Designing a minibinder against an Actinomycetota MoaD/ThiS family protein

The target, a MoaD/ThiS family protein from Actinomycetota, has this sequence: MATVRIPPPLRSETAGEPEIAASGETVRGVLGDVAARFPALGRQVMSEGEVARFVNVYVGGEDIRTLSGLDTPVEEGTTIILLPAVAGGLD

The starting design is an 89-residue minibinder: MSIKELLEEKGFTNYILSIQFALDEDGWLKVINALDENGNLETLAQEKVKKTMKELIKDALDLAKELGIDPKNIKIEKDDDYIEIEIRR

The predicted pose of the binder on its target:
């Protein structure tokens, strides 16, 4: 299983949970598992089958955009970090 | 190239600078984003760092000083596993 770290700005969508254990062989699978359990979080992180523009996803400290994107492999014990970008803060 | 030099090179004059630290397996993930008033978003730094929370906050405050930011335009939010410093110019 992977651990999905939920930073404080997103925790209202996970009932305050700072970490979500999720299963999947890729980032896509893991985020799909999270989204199935926390639909509101899924809507913030995913847009039309892609990662939302104002959310960054990190695997092992690397932005998945520099890896294989949503198809980036996820191994047992991998930590995935979701970080909202600043873009929403200028509304 | 320093964060100050990157902001100048990319033409940022009025901006929000977001410095995020998220606890990871081997230390902290450091991400710095700059957003200008036109909605242009740039990631200026993305790296792993092995420092204490106090050192991370000090580094961010030192950057704000280098940029000449009034302390009242600095916001810090922190938790056991997450730190965000927001700097407004």
């Amino acid at each position: 299983m992977a651990t999905v770290r939920i930073p404080p700005p997103l925790r209202s969508e996970t009932a305050g949970e700072p970490e979500i254990a999720a299963s999947g062989e890729t980032v896509r699978g893991v985020l799909g598992d999270v989204a199935a359990r926390f639909p509101a979080l899924g809507r913030q992180v995913m847009s039309e089958g892609e990662v939302a523009r104002f959310v960054n996803v990190y695997v092992g400290g690397e932005d998945i955009r520099t890896l294989s994107g949503l198809d980036t492999p996820v191994e047992e014990g991998t930590t995935i970090i979701l970080l909202p970008a600043v873009a929403g803060g200028l509304d | 190239m320093s964060i100050k030099e990157l902001l100048e090179e990319k033409g940022f004059t009025n901006y929000i600078l977001s410095i995020q630290f998220a606890l990871d397996e081997d230390g902290w993930l450091k991400v710095i984003n700059a957003l200008d008033e036109n909605g242009n978003l740039e990631t200026l730094a993305q790296e792993k760092v092995k420092k204490t929370m106090k050192e991370l906050i000090k580094d961010a405050l030192d950057l704000a000083k280098e940029l000449g930011i009034d302390p009242k335009n600095i916001k810090i939010e922190k938790d056991d596993d997450y730190i965000e410093i927001e700097i407004r110019r």

The site combines the target's strand residues Arg5, Tyr58, Ile81 and Leu83 with a run of prolines, Pro7 to Pro9, a loop from Gly60 to Asp63, and the tail beyond Pro84. The binder meets it mainly with its own strands. Every structure and binding effect here is computed, and none is measured. Each variant is built on the best design so far, which we call the parent.

We begin with D24Y, on the binder's first strand, where Asp24 rests against target Ile81. Introducing D24Y is predicted to raise binding. The tyrosine keeps that contact, reaches target Gly60, Gly61 and Thr79, and hydrogen-bonds to the Gly60 backbone. Glycines leave their backbone exposed, which probably suits a flat ring with a polar tip. This variant becomes the parent.

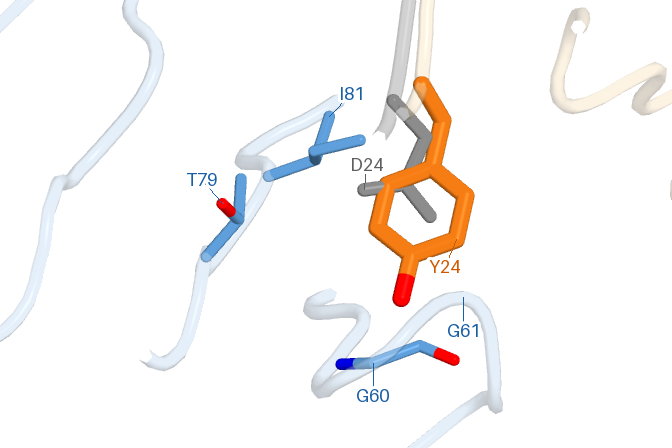
D24Y beside target Gly60, Gly61, Thr79 and Ile81, with the old side chain gray, the new one orange and target residues blue. Here and below, any dashes link polar atoms that lie close in one sampled model; the discussion ignores those that don't recur across predictions.

In L23M+K48R+D79N, the binder's Leu23 starts with a backbone hydrogen bond to target Arg5, while its Lys48 and Asp79 form salt bridges with target Glu62 and Arg11. For this combination, predicted binding is steady. Met23 keeps the backbone bond, Arg48 switches to the target's Gly60 backbone, and Asn79 only grazes target Pro8 and Arg11. Those salt bridges seem dispensable here, or else compensated. The parent stays.

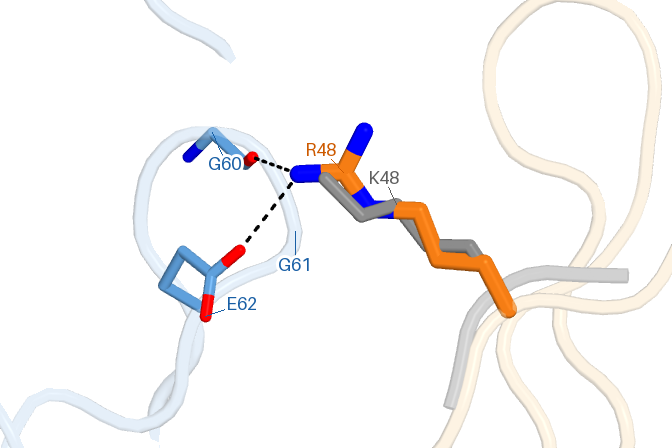
K48R with target Gly60, Gly61 and Glu62.

Now take K48R alone, replacing the third-strand lysine that pairs with target Glu62. The variant's modelled grip is no tighter or looser than before. Arginine keeps the salt bridge, touches target Gly61 and bonds to the Gly60 backbone. Either long, positive side chain apparently serves, and we keep lysine.

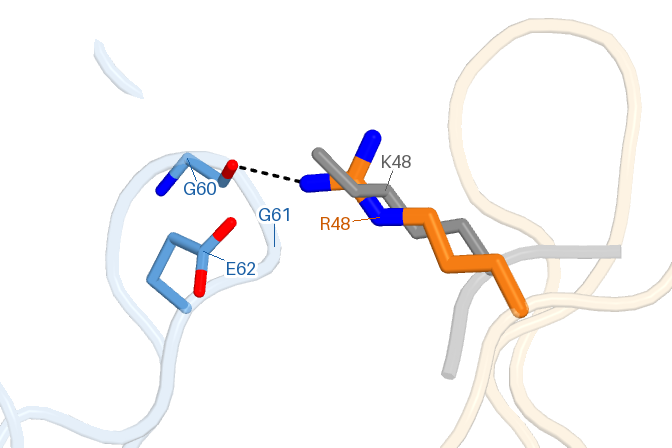
K48R as a single replacement, near target Gly60, Gly61 and Glu62.

I16V shortens a first-strand residue that lies against target Leu90. The computation predicts unchanged binding. Valine touches both Val86 and Leu90 in the target's tail, so a smaller hydrophobic group seems sufficient. The replacement is not carried forward.

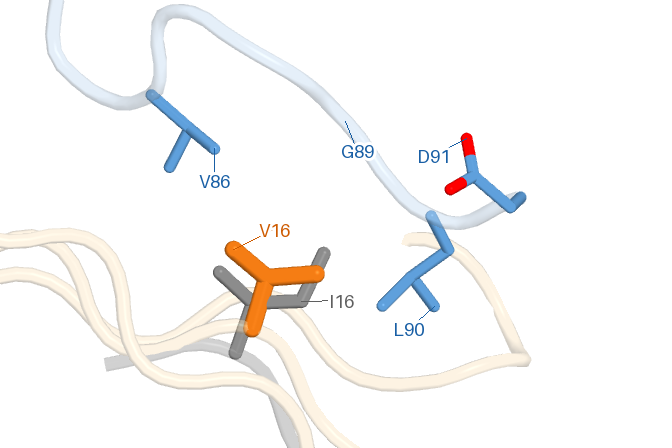
I16V with target Val86, Gly89, Leu90 and Asp91.

N38G removes a binder loop side chain that has no consistent contact with the target. This variant is expected to bind about as tightly as the parent. Glycine merely brushes target Leu90, and presumably there is little here to lose. Asn38 stays.

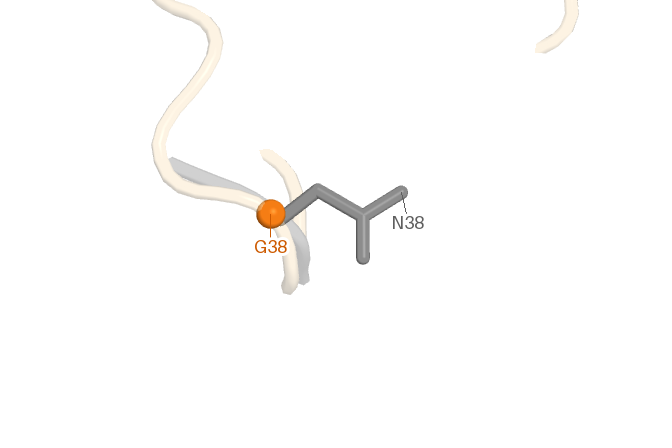
N38G, with no target residue near enough to be drawn.

R88T sits on the binder's fifth strand, where arginine just skims target Leu90. Introducing it is predicted to leave binding intact. Threonine makes no lasting contact, which suggests a position peripheral to the interface. The parent is unchanged.

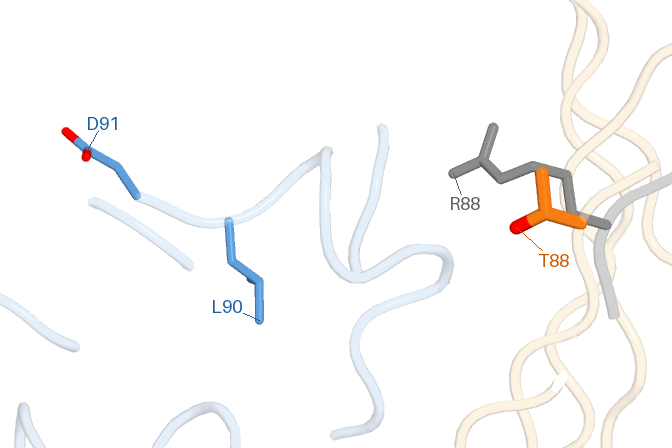
R88T with target Leu90 and Asp91.

Consider Q20R+D81E+R88K. Binder Gln20 hydrogen-bonds to the target's Pro84 backbone, Asp81 pairs with target Arg5 and Arg11, and Arg88 skims target Leu90. For this set, computed binding holds level. Arg20 keeps the bond and adds target Val86, while Lys88 pairs with target Asp91. Glu81 still touches target Arg5, but loses the salt bridges and sits near the target's negative Glu19. Gains and losses may cancel, and we retain the parent.

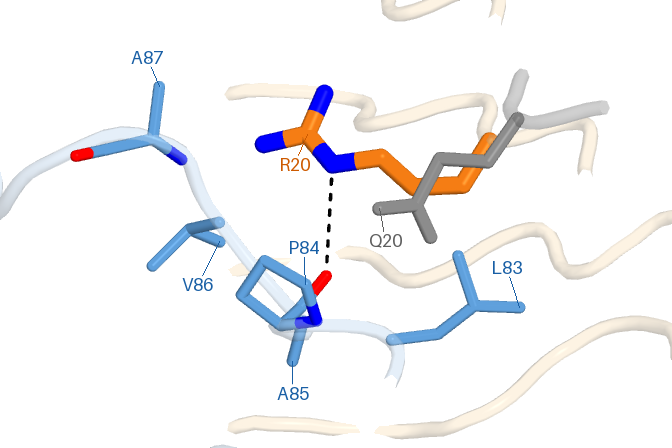
Q20R beside the target stretch from Leu83 to Ala87.

V31Y changes a second-strand valine nestled against target Tyr58 and Leu83. The variant's predicted grip is looser than before. Tyrosine keeps Leu83 and hydrogen-bonds to target Asn56, but gives up Tyr58. A compact hydrophobic group probably fits this spot better than a long ring, so Val31 stays.

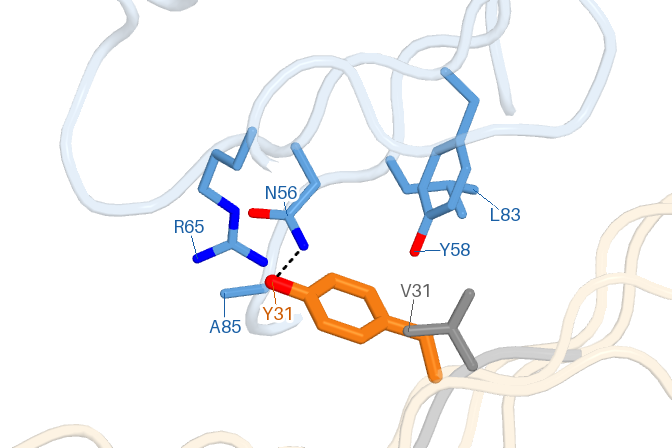
V31Y among target Asn56, Tyr58, Arg65, Leu83 and Ala85.

Q20N takes one methylene out of the binder glutamine that bonds to the target's Pro84 backbone. In the computation, this strengthens binding. Asparagine preserves the bond and settles against target Leu83, while binder Ser18 gains a bond to the target's Ala87 backbone. Other contacts shift too, including the loss of binder Asp81's salt bridge with target Arg5. The shorter amide may let the strand sit more snugly against the target. We carry Q20N forward.

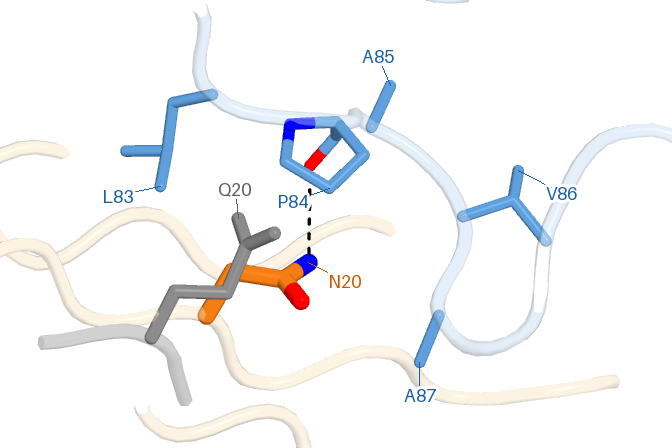
Q20N with target Leu83, Pro84, Ala85, Val86 and Ala87.

E84P alters the binder's fifth strand, where Glu84 leans on target Pro8 and Pro9. This variant is predicted to bind less tightly than the parent. The new proline makes only glancing contact with those residues and target Ala87. Proline also lacks a backbone amide hydrogen and may distort the strand. We set it aside.

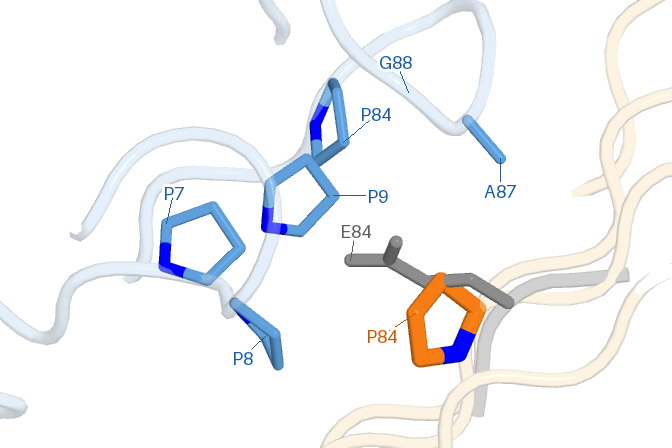
E84P near target Pro7, Pro8, Pro9, Pro84 and Ala87.

L35Y replaces a second-strand leucine that touches target Val86. Introducing it is expected to leave binding as it is. Tyrosine touches the same valine and finds no new partner, so its extra bulk seems to add nothing. Leu35 remains.

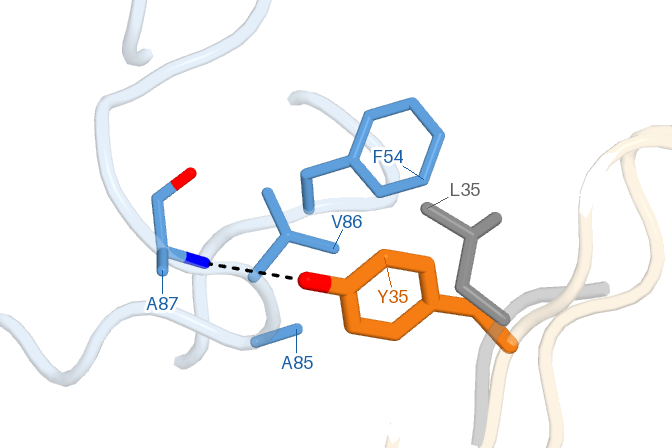
L35Y with target Phe54, Ala85, Val86 and Ala87.

E84I brings us back to the binder glutamate lying on target Pro8 and Pro9. For E84I, predicted binding is higher. Isoleucine fits against target Pro9 and Pro84, while binder Glu77 picks up target Pro8 and binder Ala22 meets target Leu83. A beta-branched hydrophobic residue favors a strand and can cover nonpolar proline rings, and both properties plausibly help. This is the new parent.

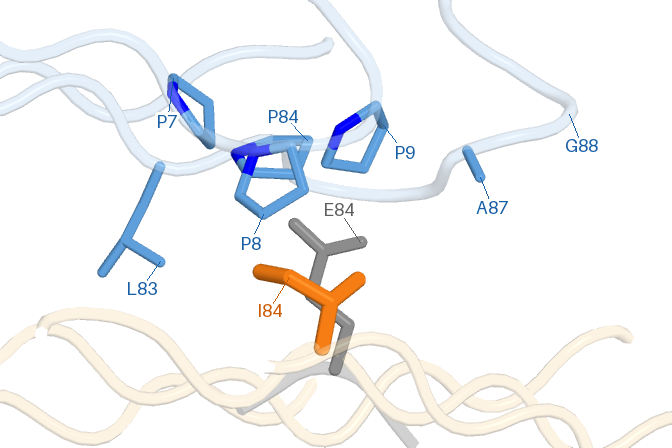
E84I among target Pro7, Pro8, Pro9, Leu83 and Pro84.

Next is L41K+K48H+I84M. Binder Leu41 touches target Phe54, Lys48 engages target Gly61 and Glu62, and Ile84 covers target Pro9 and Pro84. The variant's modelled grip is far looser than before. Lys41 leaves Phe54 for a bond to the target's Arg53 backbone, His48 has no stable partner, and Met84 retains both prolines. The losses on the binder's third strand are plausible causes, but we cannot separate the replacements, and none is kept.

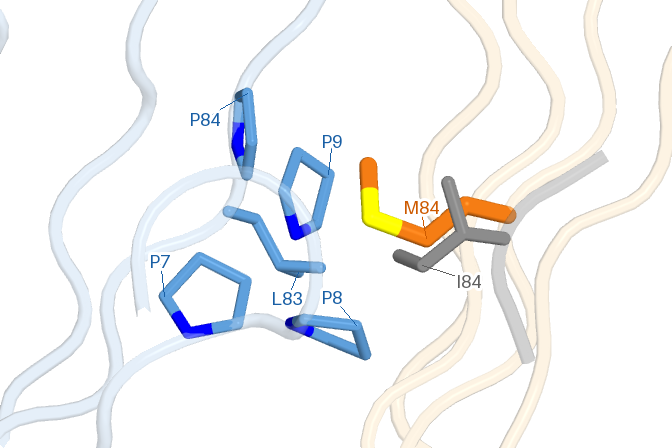
I84M with target Pro7, Pro8, Pro9, Leu83 and Pro84.

A22L enlarges a first-strand alanine that sits against target Leu83. The computation predicts much weaker binding. Leucine reaches target Tyr58 and Ile81 as well as Leu83, but its neighbors suffer: binder Ser18 and Asn20 lose bonds to the target backbone, and binder Val31 loses target Tyr58. The larger side chain probably wedges the surfaces apart, even while touching more of the target itself. Ala22 stays.

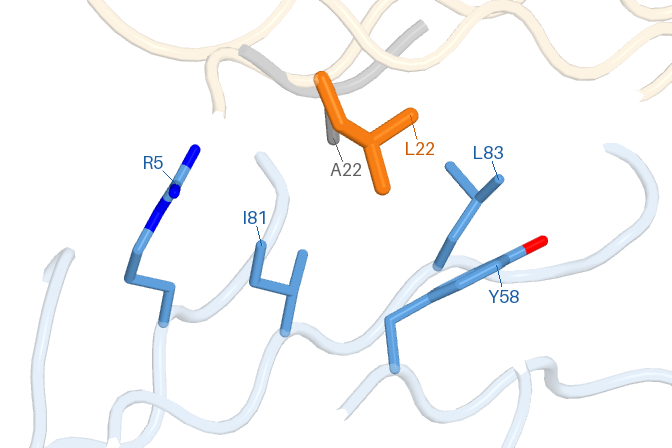
A22L facing target Arg5, Tyr58, Ile81 and Leu83.

Y82E replaces a fifth-strand tyrosine that hydrogen-bonds to the backbones of target Arg5 and Leu82 and lies along target Arg5 to Pro8 and Leu83. This variant is expected to bind far less tightly than the parent. Of those contacts, glutamate retains only Pro7 and Pro8. It likely leaves the ring's space underfilled and puts a charge against a largely nonpolar surface. We keep the tyrosine.

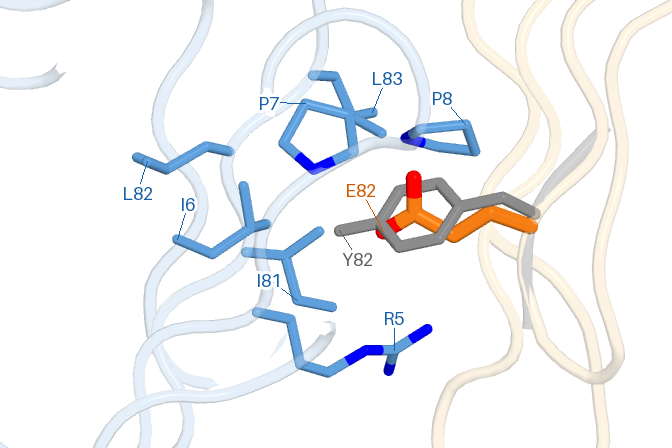
Y82E with target Arg5 to Pro8 and Ile81 to Leu83.

N20T+D81Y+Y82E changes that same tyrosine along with binder Asn20, bonded to the target's Pro84 backbone, and binder Asp81, which touches target Arg5 near Glu19. Introducing these is predicted to lower binding sharply. Thr20 touches target Leu83 but lacks the bond, Tyr81 lies on target Arg5 and Pro18, and Glu82 again holds only target Pro7 and Pro8. Y82E could account for the drop by itself, and its companions do not rescue it. The parent stands.

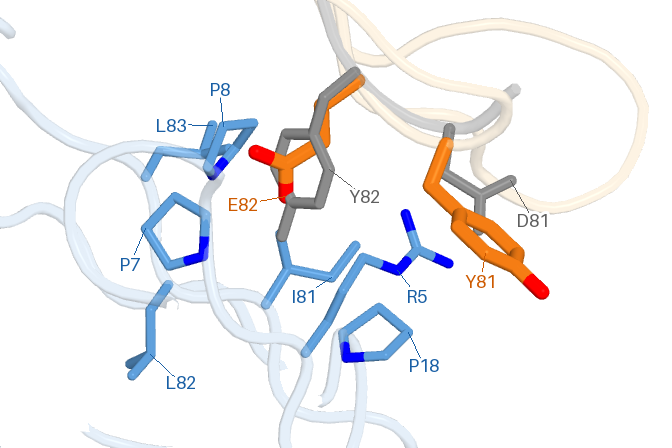
Y82E and D81Y near target Arg5, Pro7, Pro8, Pro18 and Leu83.

In S18A+N33Q+Q46K, binder Ser18 and Asn33 both start bonded to the target's Ala85 backbone, and binder Gln46 to target Tyr58 and Asp63. For this combination, computed binding is higher. Ala18 rests on target Val86, Gln33 bonds to target Asn56 while still touching Ala85, and Lys46 forms a salt bridge with target Asp63. Binder Asn20 now bonds to the Ala85 backbone too. Better charge pairing and redistributed hydrogen bonds may both contribute, though no replacement can be credited individually. All three go forward.

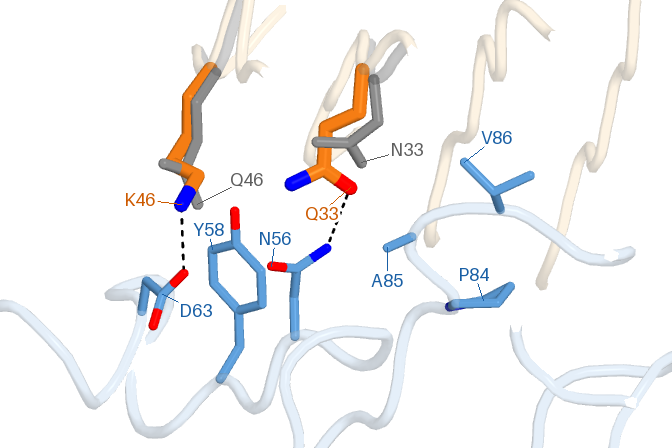
Q46K and N33Q with target Asn56, Tyr58, Asp63 and Ala85.

Now consider N20M+L29F+E86S. Binder Asn20 bonds to the backbones of target Pro84 and Ala85, Leu29 lies on target Tyr58 and Gly61, and Glu86 grazes the target's tail. The variant's predicted grip is much looser than before. Met20 touches target Leu83 and Pro84 without those bonds, Phe29 adds target Ile81, and Ser86 meets target Leu90. Binder Ala22, Val31 and Lys48 lose target Leu83, Tyr58 and Glu62, respectively. Missing hydrogen bonds, crowding by the ring, or both could be responsible. We keep the parent.

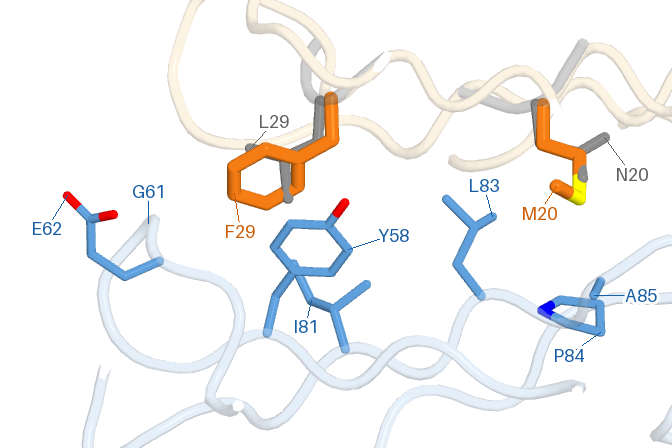
L29F and N20M with target Tyr58, Gly61, Ile81, Leu83, Pro84 and Ala85.

The best design overall therefore carries S18A+Q20N+D24Y+N33Q+Q46K+E84I. It is predicted to bind far better than the starting design, and its interface is modelled with confidence.

Its sequence is: MSIKELLEEKGFTNYILAINFALYEDGWLKVIQALDENGNLETLAKEKVKKTMKELIKDALDLAKELGIDPKNIKIEKDDDYIIIEIRR

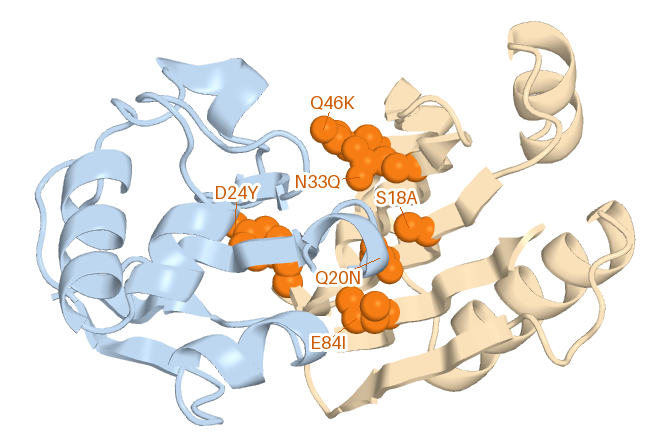
The final complex, with the target pale blue, the binder pale orange and side chains that differ from the start as orange spheres.

So what does this target want? The predictions favor a sheet that covers its nonpolar surface while hydrogen-bonding to its exposed backbone. Binder Tyr82 does both beside target Arg5 to Pro8, binder Tyr24 does both at the target's glycine loop, and the short amide of binder Asn20 holds the backbone of target Pro84 and Ala85. Around target Tyr58 and Leu83, they favor compact hydrophobic residues, the binder's Ala22 and Val31, with isoleucine at binder position 84 against the prolines. Positive side chains at binder positions 46 and 48 complement target Asp63 and Glu62, although the support for Lys46, as for Ala18 and Gln33, comes only from a combined variant.

Binder positions 16, 35, 38 and 88 tolerate the replacements tried, without predicted gain. The predictions argue against extra bulk at binder positions 22 and 31, proline at 84, and glutamate in place of the ring at 82. More tentatively, they also argue against any side chain at position 20 that gives up its hydrogen bonds to the target backbone.